A minibinder against 3-deoxy-D-manno-octulosonate 8-phosphate phosphatase

The target was 3-deoxy-D-manno-octulosonate 8-phosphate phosphatase.

Target sequence: MVKISNNLLEKLRDVKILALDCDGVLTPLYLQTGVIMTKEAASEHTGRDFVYVFESAIFSHKDGQGIDLVRKKNVEVMILTTQRSGYVQARAWKLGVPLVQNKDKVVGLKEWLKENHPKVNLKNICFVGDSTGDIEIMKIVGFSVCVGDGAKETKKVANYVTKAKGGHGAVREVCDLIIQAKIGSKKE

Starting binder sequence: RLQVVGTFDVGDMEVVLVVKPGDPDAPPPDEFFAHAETEDERRELRAMLKVVSGPGAEALLEAARRAGFSEEQVDDLRDAVAERRERLEAALS

The predicted pose of the binder on its target:
């Protein structure tokens, strides 16, 4: 069982926004890919110029529950991703959370904050990621998390590595930590 | 853009499936479900398989009709869904 230091709990107490990557964080890594049927494959079977793409993802209901609980502690939750896939939009809509889609997560986060939360500082952001592409944003936020099955290099940069894997309760675990930190602060 | 979004509850998981016309200029990616080696991975593949099988498949095709797919497009989609099911079954075997 991993202990979290009082210093890290203090940083989590200051969190006002939980920013979540989608692929590999809200979803398992292996089942987030779509299915492509090319024109060539379709034409060989049907003689028609149809191309169909299947994009699918699996999400954890535990994560959804955690998001609901942490929002009751006045923490806003948002999805921050480079993906433009329809499953990301559907998840954000169902959760009722903002979705920021930008090829550069740092730019996307900063622009969104300026427009929607101009008084919120990067120190008040908790970011959850899984890949080496997340290292840059992890270095600028107040608290960074890598999911349990994330890249080795990303785990080394993060303030905390979840026990749970992406799509298997990693986000619920982070939500629970933030709630724990918030309850502790009320003890004064 | 014309697309179908289906959401399916399978146990403690929610499977979201999007079907849309592809970009004819994009190279087709290889979809990879290889190495369902853990029970979690097998559970995930079984959940996905359920979405493209039986009632799940019929719900997807009906959602496509509501999204404006022609009956010809729905028939082609039915074949694509069946092919996808077979690949998922092979990945679990």
């Amino acid at each position: 069982m991993v202990k979290i230091s009082n210093n890290l709990l203090e940083k989590l107490r200051d969190v006002k926004i939980l920013a979540l990557d989608c692929d590999g964080v809200l979803t398992p890594l292996y089942l987030q890919t779509g299915v492509i049927m090319t024109k060539e494959a379709a034409s060989e079977h049907t003689g028609r110029d149809f191309v169909y793409v299947f994009e699918s993802a699996i999400f954890s209901h535990k994560d959804g529950q955690g998001i609901d609980l942490v929002r009751k502690k006045n923490v806003e939750v948002m999805i921050l991703t480079t993906q433009r896939s329809g499953y990301v939009q559907a998840r954000a809509w169902k959760l009722g959370v903002p979705l920021v889609q930008n090829k550069d997560k740092v730019v996307g986060l900063k622009e969104w904050l300026k427009e929607n939360h101009p008084k919120v500082n990067l120190k008040n952001i908790c970011f959850v990621g899984d890949s080496t592409g997340d290292i840059e944003i992890m270095k600028i936020v107040g608290f960074s998390v890598c999911v349990g099955d994330g890249a080795k290099e990303t785990k080394k940069v993060a303030n905390y590595v979840t026990k749970a894997k992406g799509g298997h309760g990693a986000v619920r675990e982070v939500c629970d930590l933030i709630i724990q930190a918030k309850i502790g602060s009320k003890k004064e | 853009r014309l697309q179908v979004v289906g959401t399916f509850d399978v146990g403690d998981m929610e499977v979201v499936l999007v079907v849309k016309p592809g970009d004819p200029d994009a190279p087709p990616p290889d979809e990879f479900f290889a190495h369902a080696e853990t029970e979690d991975e097998r559970r995930e593949l079984r959940a996905m398989l359920k979405v493209v099988s039986g009632p799940g498949a019929e719900a997807l095709l009906e959602a496509a009709r509501r999204a404006g797919f022609s009956e010809e497009q729905v028939d082609d989609l039915r074949d694509a869904v069946a092919e996808r099911r077979e690949r998922l079954e092979a990945a679990l075997s």

All structures and binding effects were predicted by computation, not measured by experiment.

The first variant introduced V15R/E72Q into the starting design, the initial template. Binder V15, on strand 2, grazed target A57 and I58, while E72 on helix 3 formed a salt bridge with target R48. Predicted binding trailed far behind that of the template. No reliable placement emerged, so the cause was uncertain: arginine may have crowded the strand, and glutamine could not preserve the charge pair.

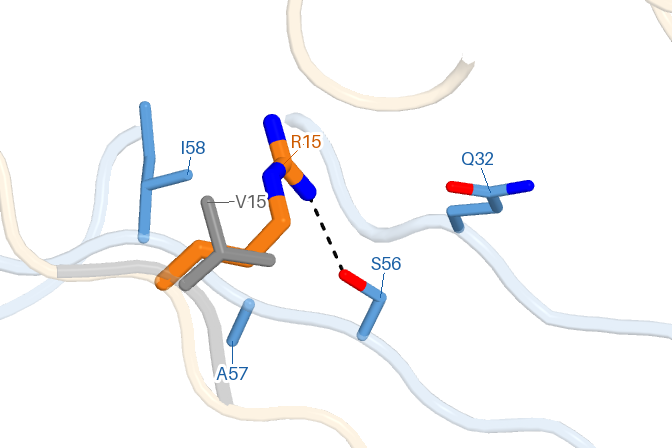
V15R near target S56, A57 and I58, with the old side chain gray, the new one orange and target residues blue. These views use one predicted model apiece and draw its polar contacts as dashes; some don't hold up in repeat predictions, and the text doesn't count them.

In V16I/D30Q, the binder's V16 had paired backbones with target A57 and rested against F59 and Y87; its loop residue D30 had no lasting partner. After these swaps, the modelled binder held on more tightly, and it became the template. I16 additionally reached target A90 and R91, while Q30 stayed unengaged, suggesting that isoleucine's extra carbon filled space against the target helix.

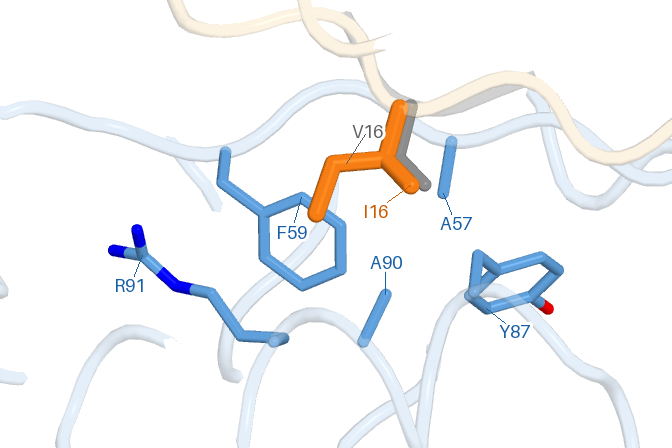
V16I beside target F59, Y87, A90 and R91.

M13F/E41Q altered a strand 2 methionine lying against target I58 and a helix 1 glutamate against target Y30. With this pair, predicted binding improved, and both swaps were carried forward. F13 kept target I58 and added H168 and a backbone hydrogen bond to H61; binder Q41 stayed on target Y30. The aromatic ring plausibly covered more surface, though neither swap was tested alone.

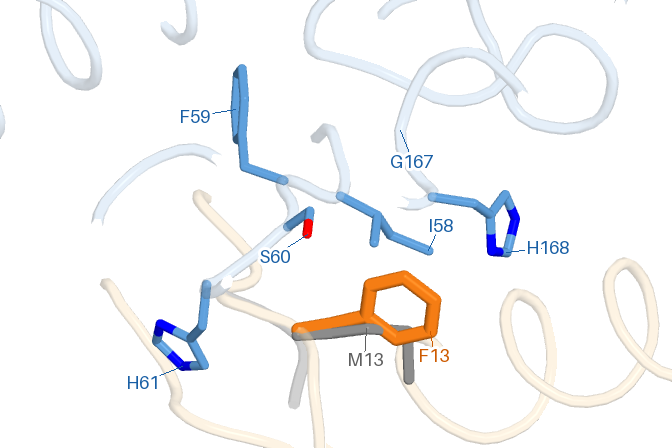
M13F beside target I58, H61 and H168.

Before P21M/A34V/A80N, binder P21 on strand 2 brushed target V51 and Y52, the loop backbone at A34 hydrogen-bonded to target Y30, and A80 on helix 3 grazed target M37. The variant's computed binding fell short of the template's. M21 found target F50 and N80 skimmed target I36, but binder positions 34 and 41 both let go of target Y30, a possible source of the loss.

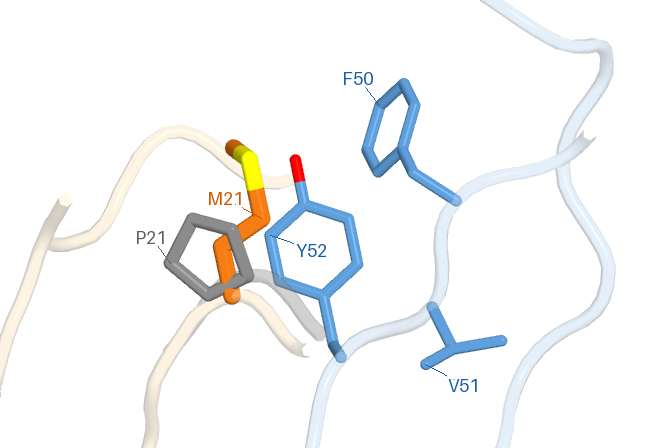
P21M near target F50, V51 and Y52.

E31K/E44D changed two binder glutamates. Loop residue E31 lay against target V35, while E44 on helix 1 nestled among target P28, L31, I58 and H168, hydrogen-bonding to H168 and the L31 backbone. Afterward, the binder was predicted to hold on more loosely than the template. K31 only brushed target L31. D44 bonded to target Y30 and H168 but left P28 and L31, probably because aspartate is one carbon shorter.

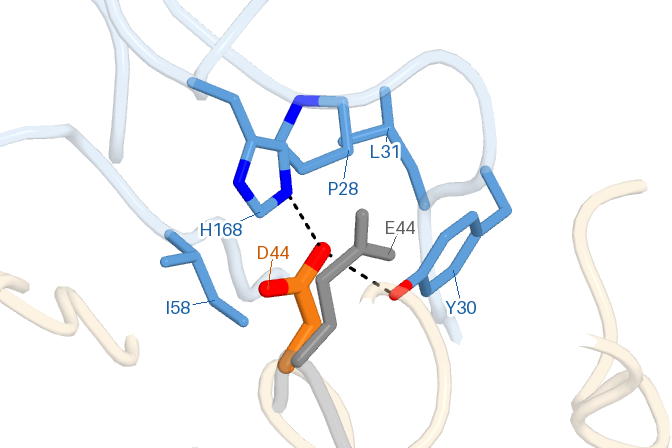
E44D among target P28, Y30, L31, I58 and H168.

P21A/E44D combined the same shortening with a swap of the proline bordering target V51 and Y52. Here, too, predicted binding worsened. A21 retained those light contacts, whereas D44 again lost target P28 and L31, strengthening the inference that reach mattered at position 44.

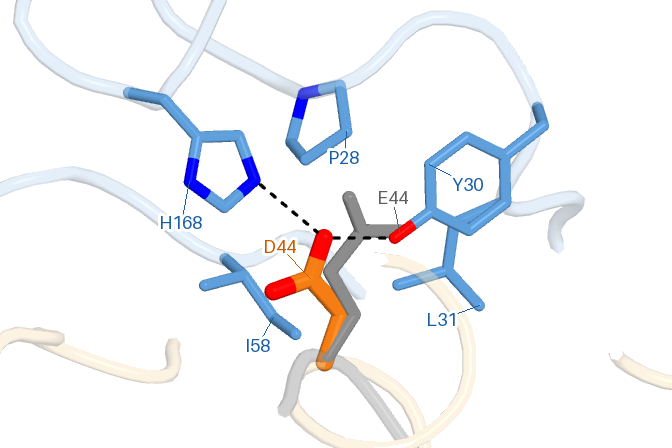
E44D with target P28, Y30, L31, I58 and H168.

T7V/I16V/D76R involved binder T7 on strand 1, grazing target K94; I16, against the target helix; and D76 on helix 3, then salt-bridged to target K39. Modelled binding lagged behind that of the template. V7 changed little and R76 found another salt bridge, with target E40, but V16 gave up target A90 and R91, a likely cost of its smaller size.

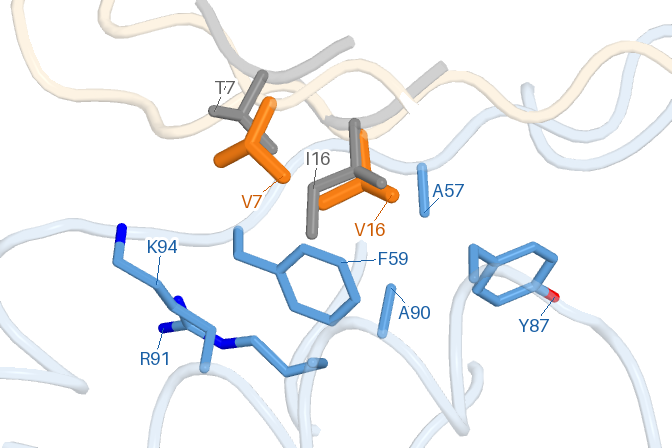
I16V and T7V near target F59, Y87, A90, R91 and K94.

E44Q/R84H replaced the glutamate bonded to target H168 and a helix 3 arginine that lay on target F54 and hydrogen-bonded to S56. After these swaps, the predicted hold was far looser than the template's. Q44 kept its packing and bonded to target Y30 and H168, but no longer to the L31 backbone. H84 retained only target F54, and binder D40 lost a salt bridge to target K165. Lost charge at either swapped site may have mattered.

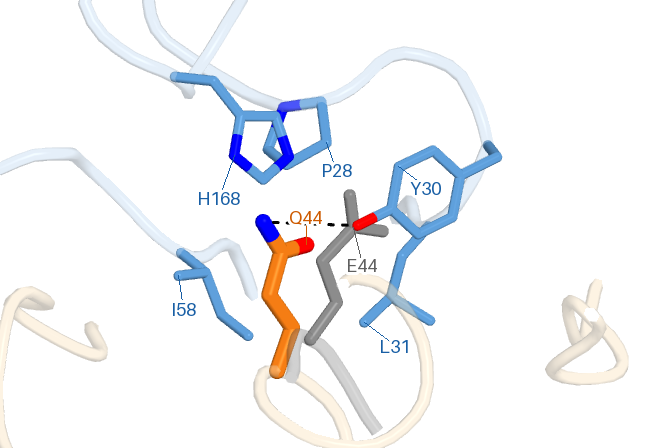
E44Q among target P28, Y30, L31, I58 and H168.

In K20R/P29S/A34P, binder K20 on strand 2 had paired backbones with target V53 and formed a salt bridge with E55. In the binder's loop, P29 had no stable contact and A34 bonded to target Y30. For this combination, computed binding got better, making it the template. R20 and P34 preserved those bonds and added packing against target V53 and Y30, respectively, while S29 skimmed target I36. Arginine's broader end and proline's rigid ring may each have reinforced an existing contact.

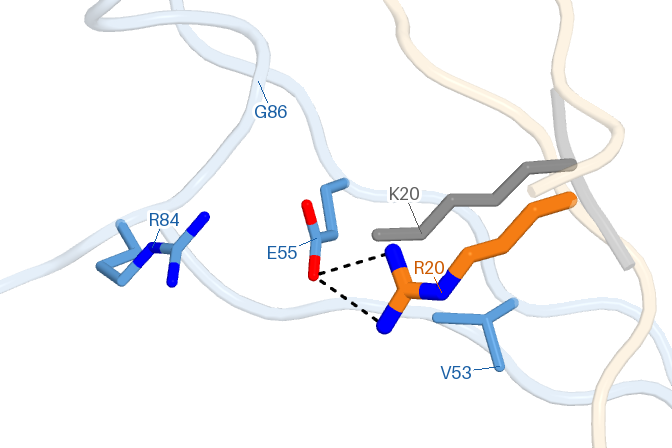
K20R beside target V53 and E55.

R20A/E44R/M48L replaced that arginine, the glutamate facing target H168, and a helix 1 methionine spanning target L31, S56, A57 and I58. Predicted binding fell far below that of the template. A20 kept only its backbone pairing, R44 lost target L31 and I58, and L48 reached only target I58. The missing salt bridge, reversed charge and thinner packing could all have contributed.

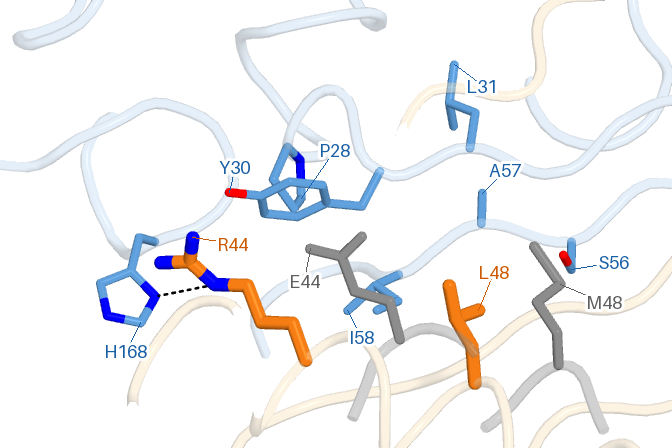
E44R and M48L near target P28, L31, I58 and H168.

I16V/P34A restored two starting residues where isoleucine had met the target helix and proline had covered target Y30. The reverted binder was expected to grip less tightly than the template. Backbone bonds survived, but packing on target A90, R91 and Y30 disappeared from these positions, suggesting that small nonpolar additions had been useful.

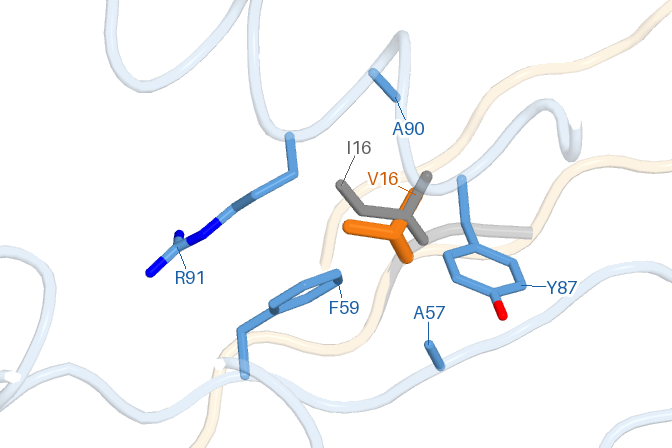
I16V beside target F59, Y87, A90 and R91.

P27A/F33P changed two binder loop residues without persistent target contacts. When it came to these swaps, predicted binding declined. A27 grazed target I36 and P33 found no partner, while binder P34 and Q41 both lost target Y30. Moving a proline may have reshaped the loop at its neighbours' expense.

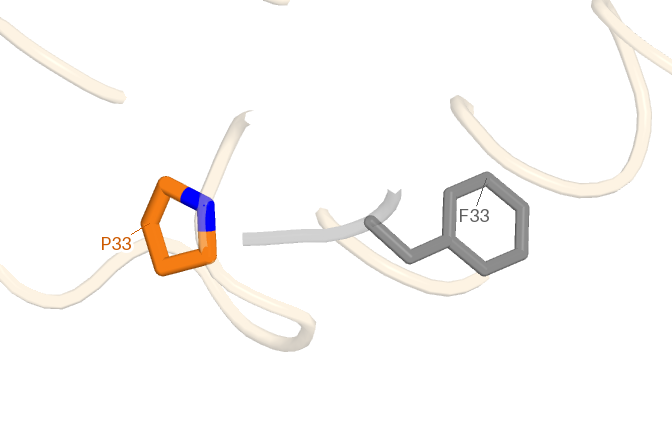
F33P, with the old binder laid onto the new pose and no target residue close enough to draw.

F13N/G22L/D40T altered the ring against target I58 and H168, a loop glycine backbone-paired with target V51, and a helix 1 aspartate against target H168. Computed binding trailed the template's by a wide margin. L22 gained packing on target V51 and V53, and N13 bonded to the target F59 backbone, but N13 left target H168 and T40 scarcely reached it. Uncovering that histidine plausibly outweighed the gains.

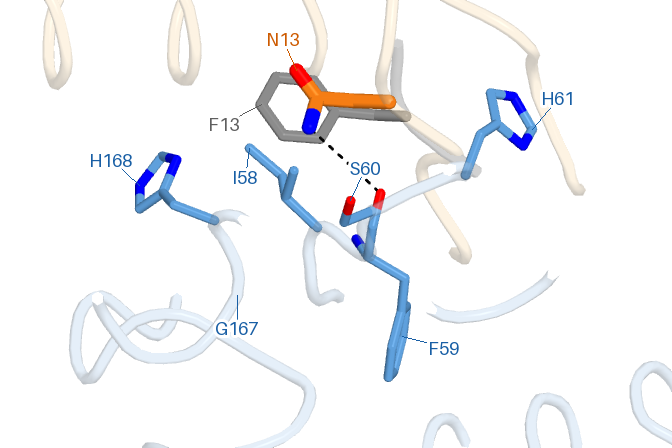
F13N beside target I58, F59, H61 and H168.

G22A/F33P/L61F changed the same glycine along with binder F33 and helix 2 residue L61, both lacking steady target partners. Afterward, the modelled binder held on about as tightly as the template, which was retained. The binder shifted, with A22 against target V51, P33 against target Y30 and F61 unengaged. Binder P34 and Q41 again lost target Y30, but this time the new contacts may have compensated.

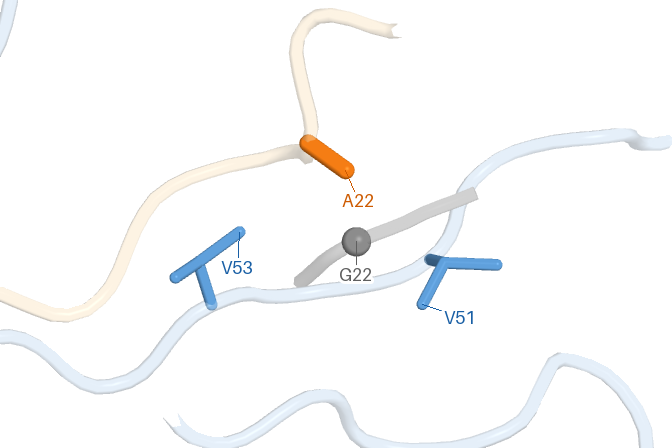
G22A near target V51 and V53, with the old binder laid onto the new pose.

E44D/R84E revisited the glutamate among target P28, L31, I58 and H168 and the arginine at target F54 and S56. With this pair, predicted binding got worse. D44 once more fell short of target P28 and L31, and E84 lay against target I36 and F54 without bonding to S56. Either loss could have been responsible.

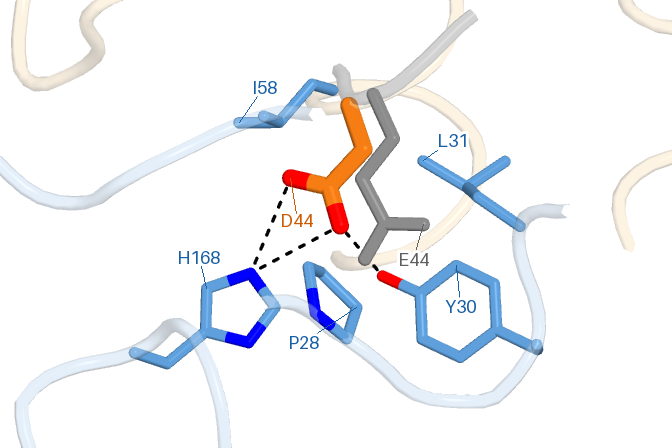
E44D near target P28, Y30, L31, I58 and H168.

In E14K/D23N, binder E14 on strand 2 had formed salt bridges with target R91 and K94, and loop residue D23 had brushed target V51. The variant's predicted binding trailed that of the template. The binder shifted; K14 kept backbone pairing with target F59 and touched H61, while N23 changed little. Placing lysine near basic residues probably turned attraction into repulsion.

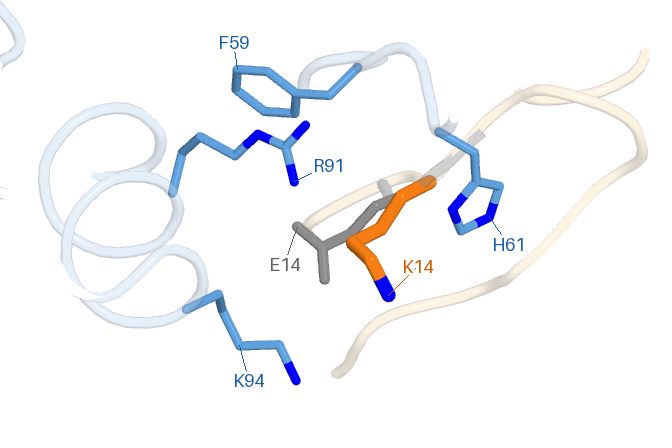
E14K near target F59, H61, R91 and K94.

D76W/L77Y enlarged two helix 3 residues: D76, now hydrogen-bonded to target T46 and resting on F50, and L77, against target Y52. After these swaps, the computed hold was looser than the template's. W76 took up target Y52, but binder Q73 and A80 lost it, and Y77 only grazed target F54. The bulky rings seemingly displaced a better fit.

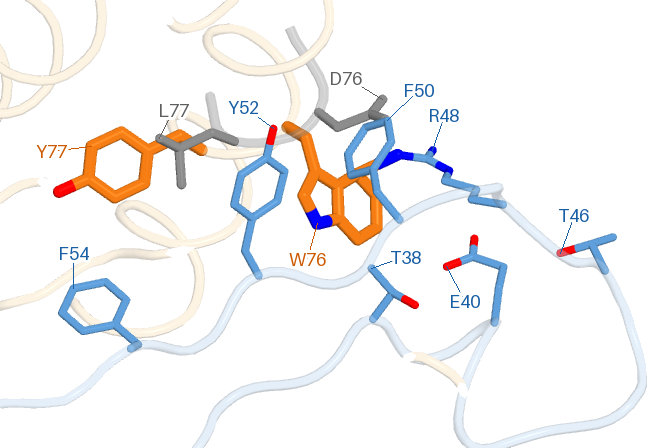
D76W and L77Y near target T46, F50, Y52 and F54.

The best design overall carried M13F/V16I/K20R/P29S/D30Q/A34P/E41Q. It was predicted to bind far better than the start, with a confidently modelled interface.

Final binder sequence: RLQVVGTFDVGDFEVILVVRPGDPDAPPSQEFFPHAETEDQRRELRAMLKVVSGPGAEALLEAARRAGFSEEQVDDLRDAVAERRERLEAALS

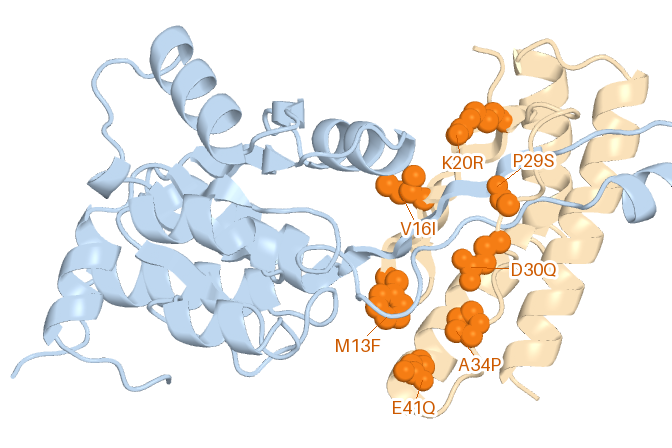
The final complex, with the target pale blue, the binder pale orange and side chains that differ from the start as orange spheres.

The predictions favored a binder whose strand 2 and flanking loops paired backbones with the target from V51 to H61. Along that strand, they preferred an aromatic ring at 13 for target I58 and H168, an acid at 14 for target R91 and K94, isoleucine over valine at 16, and a long basic residue at 20 for target E55. Elsewhere, the favored binder had proline at 34 against target Y30, glutamate at 44 reaching target P28, L31 and H168, and flexible methionine at 48. Helix 3 kept D76, L77 and R84, with E72 opposite target R48.

Because swaps came in groups, these individual preferences remained inferences. The predictions disfavored variants that shortened, neutralized or reversed binder E44, put positive charge at 14 or 15, or placed large rings at 76 and 77. They favored modest additions of packing that preserved the backbone pairing and the strand's salt bridges.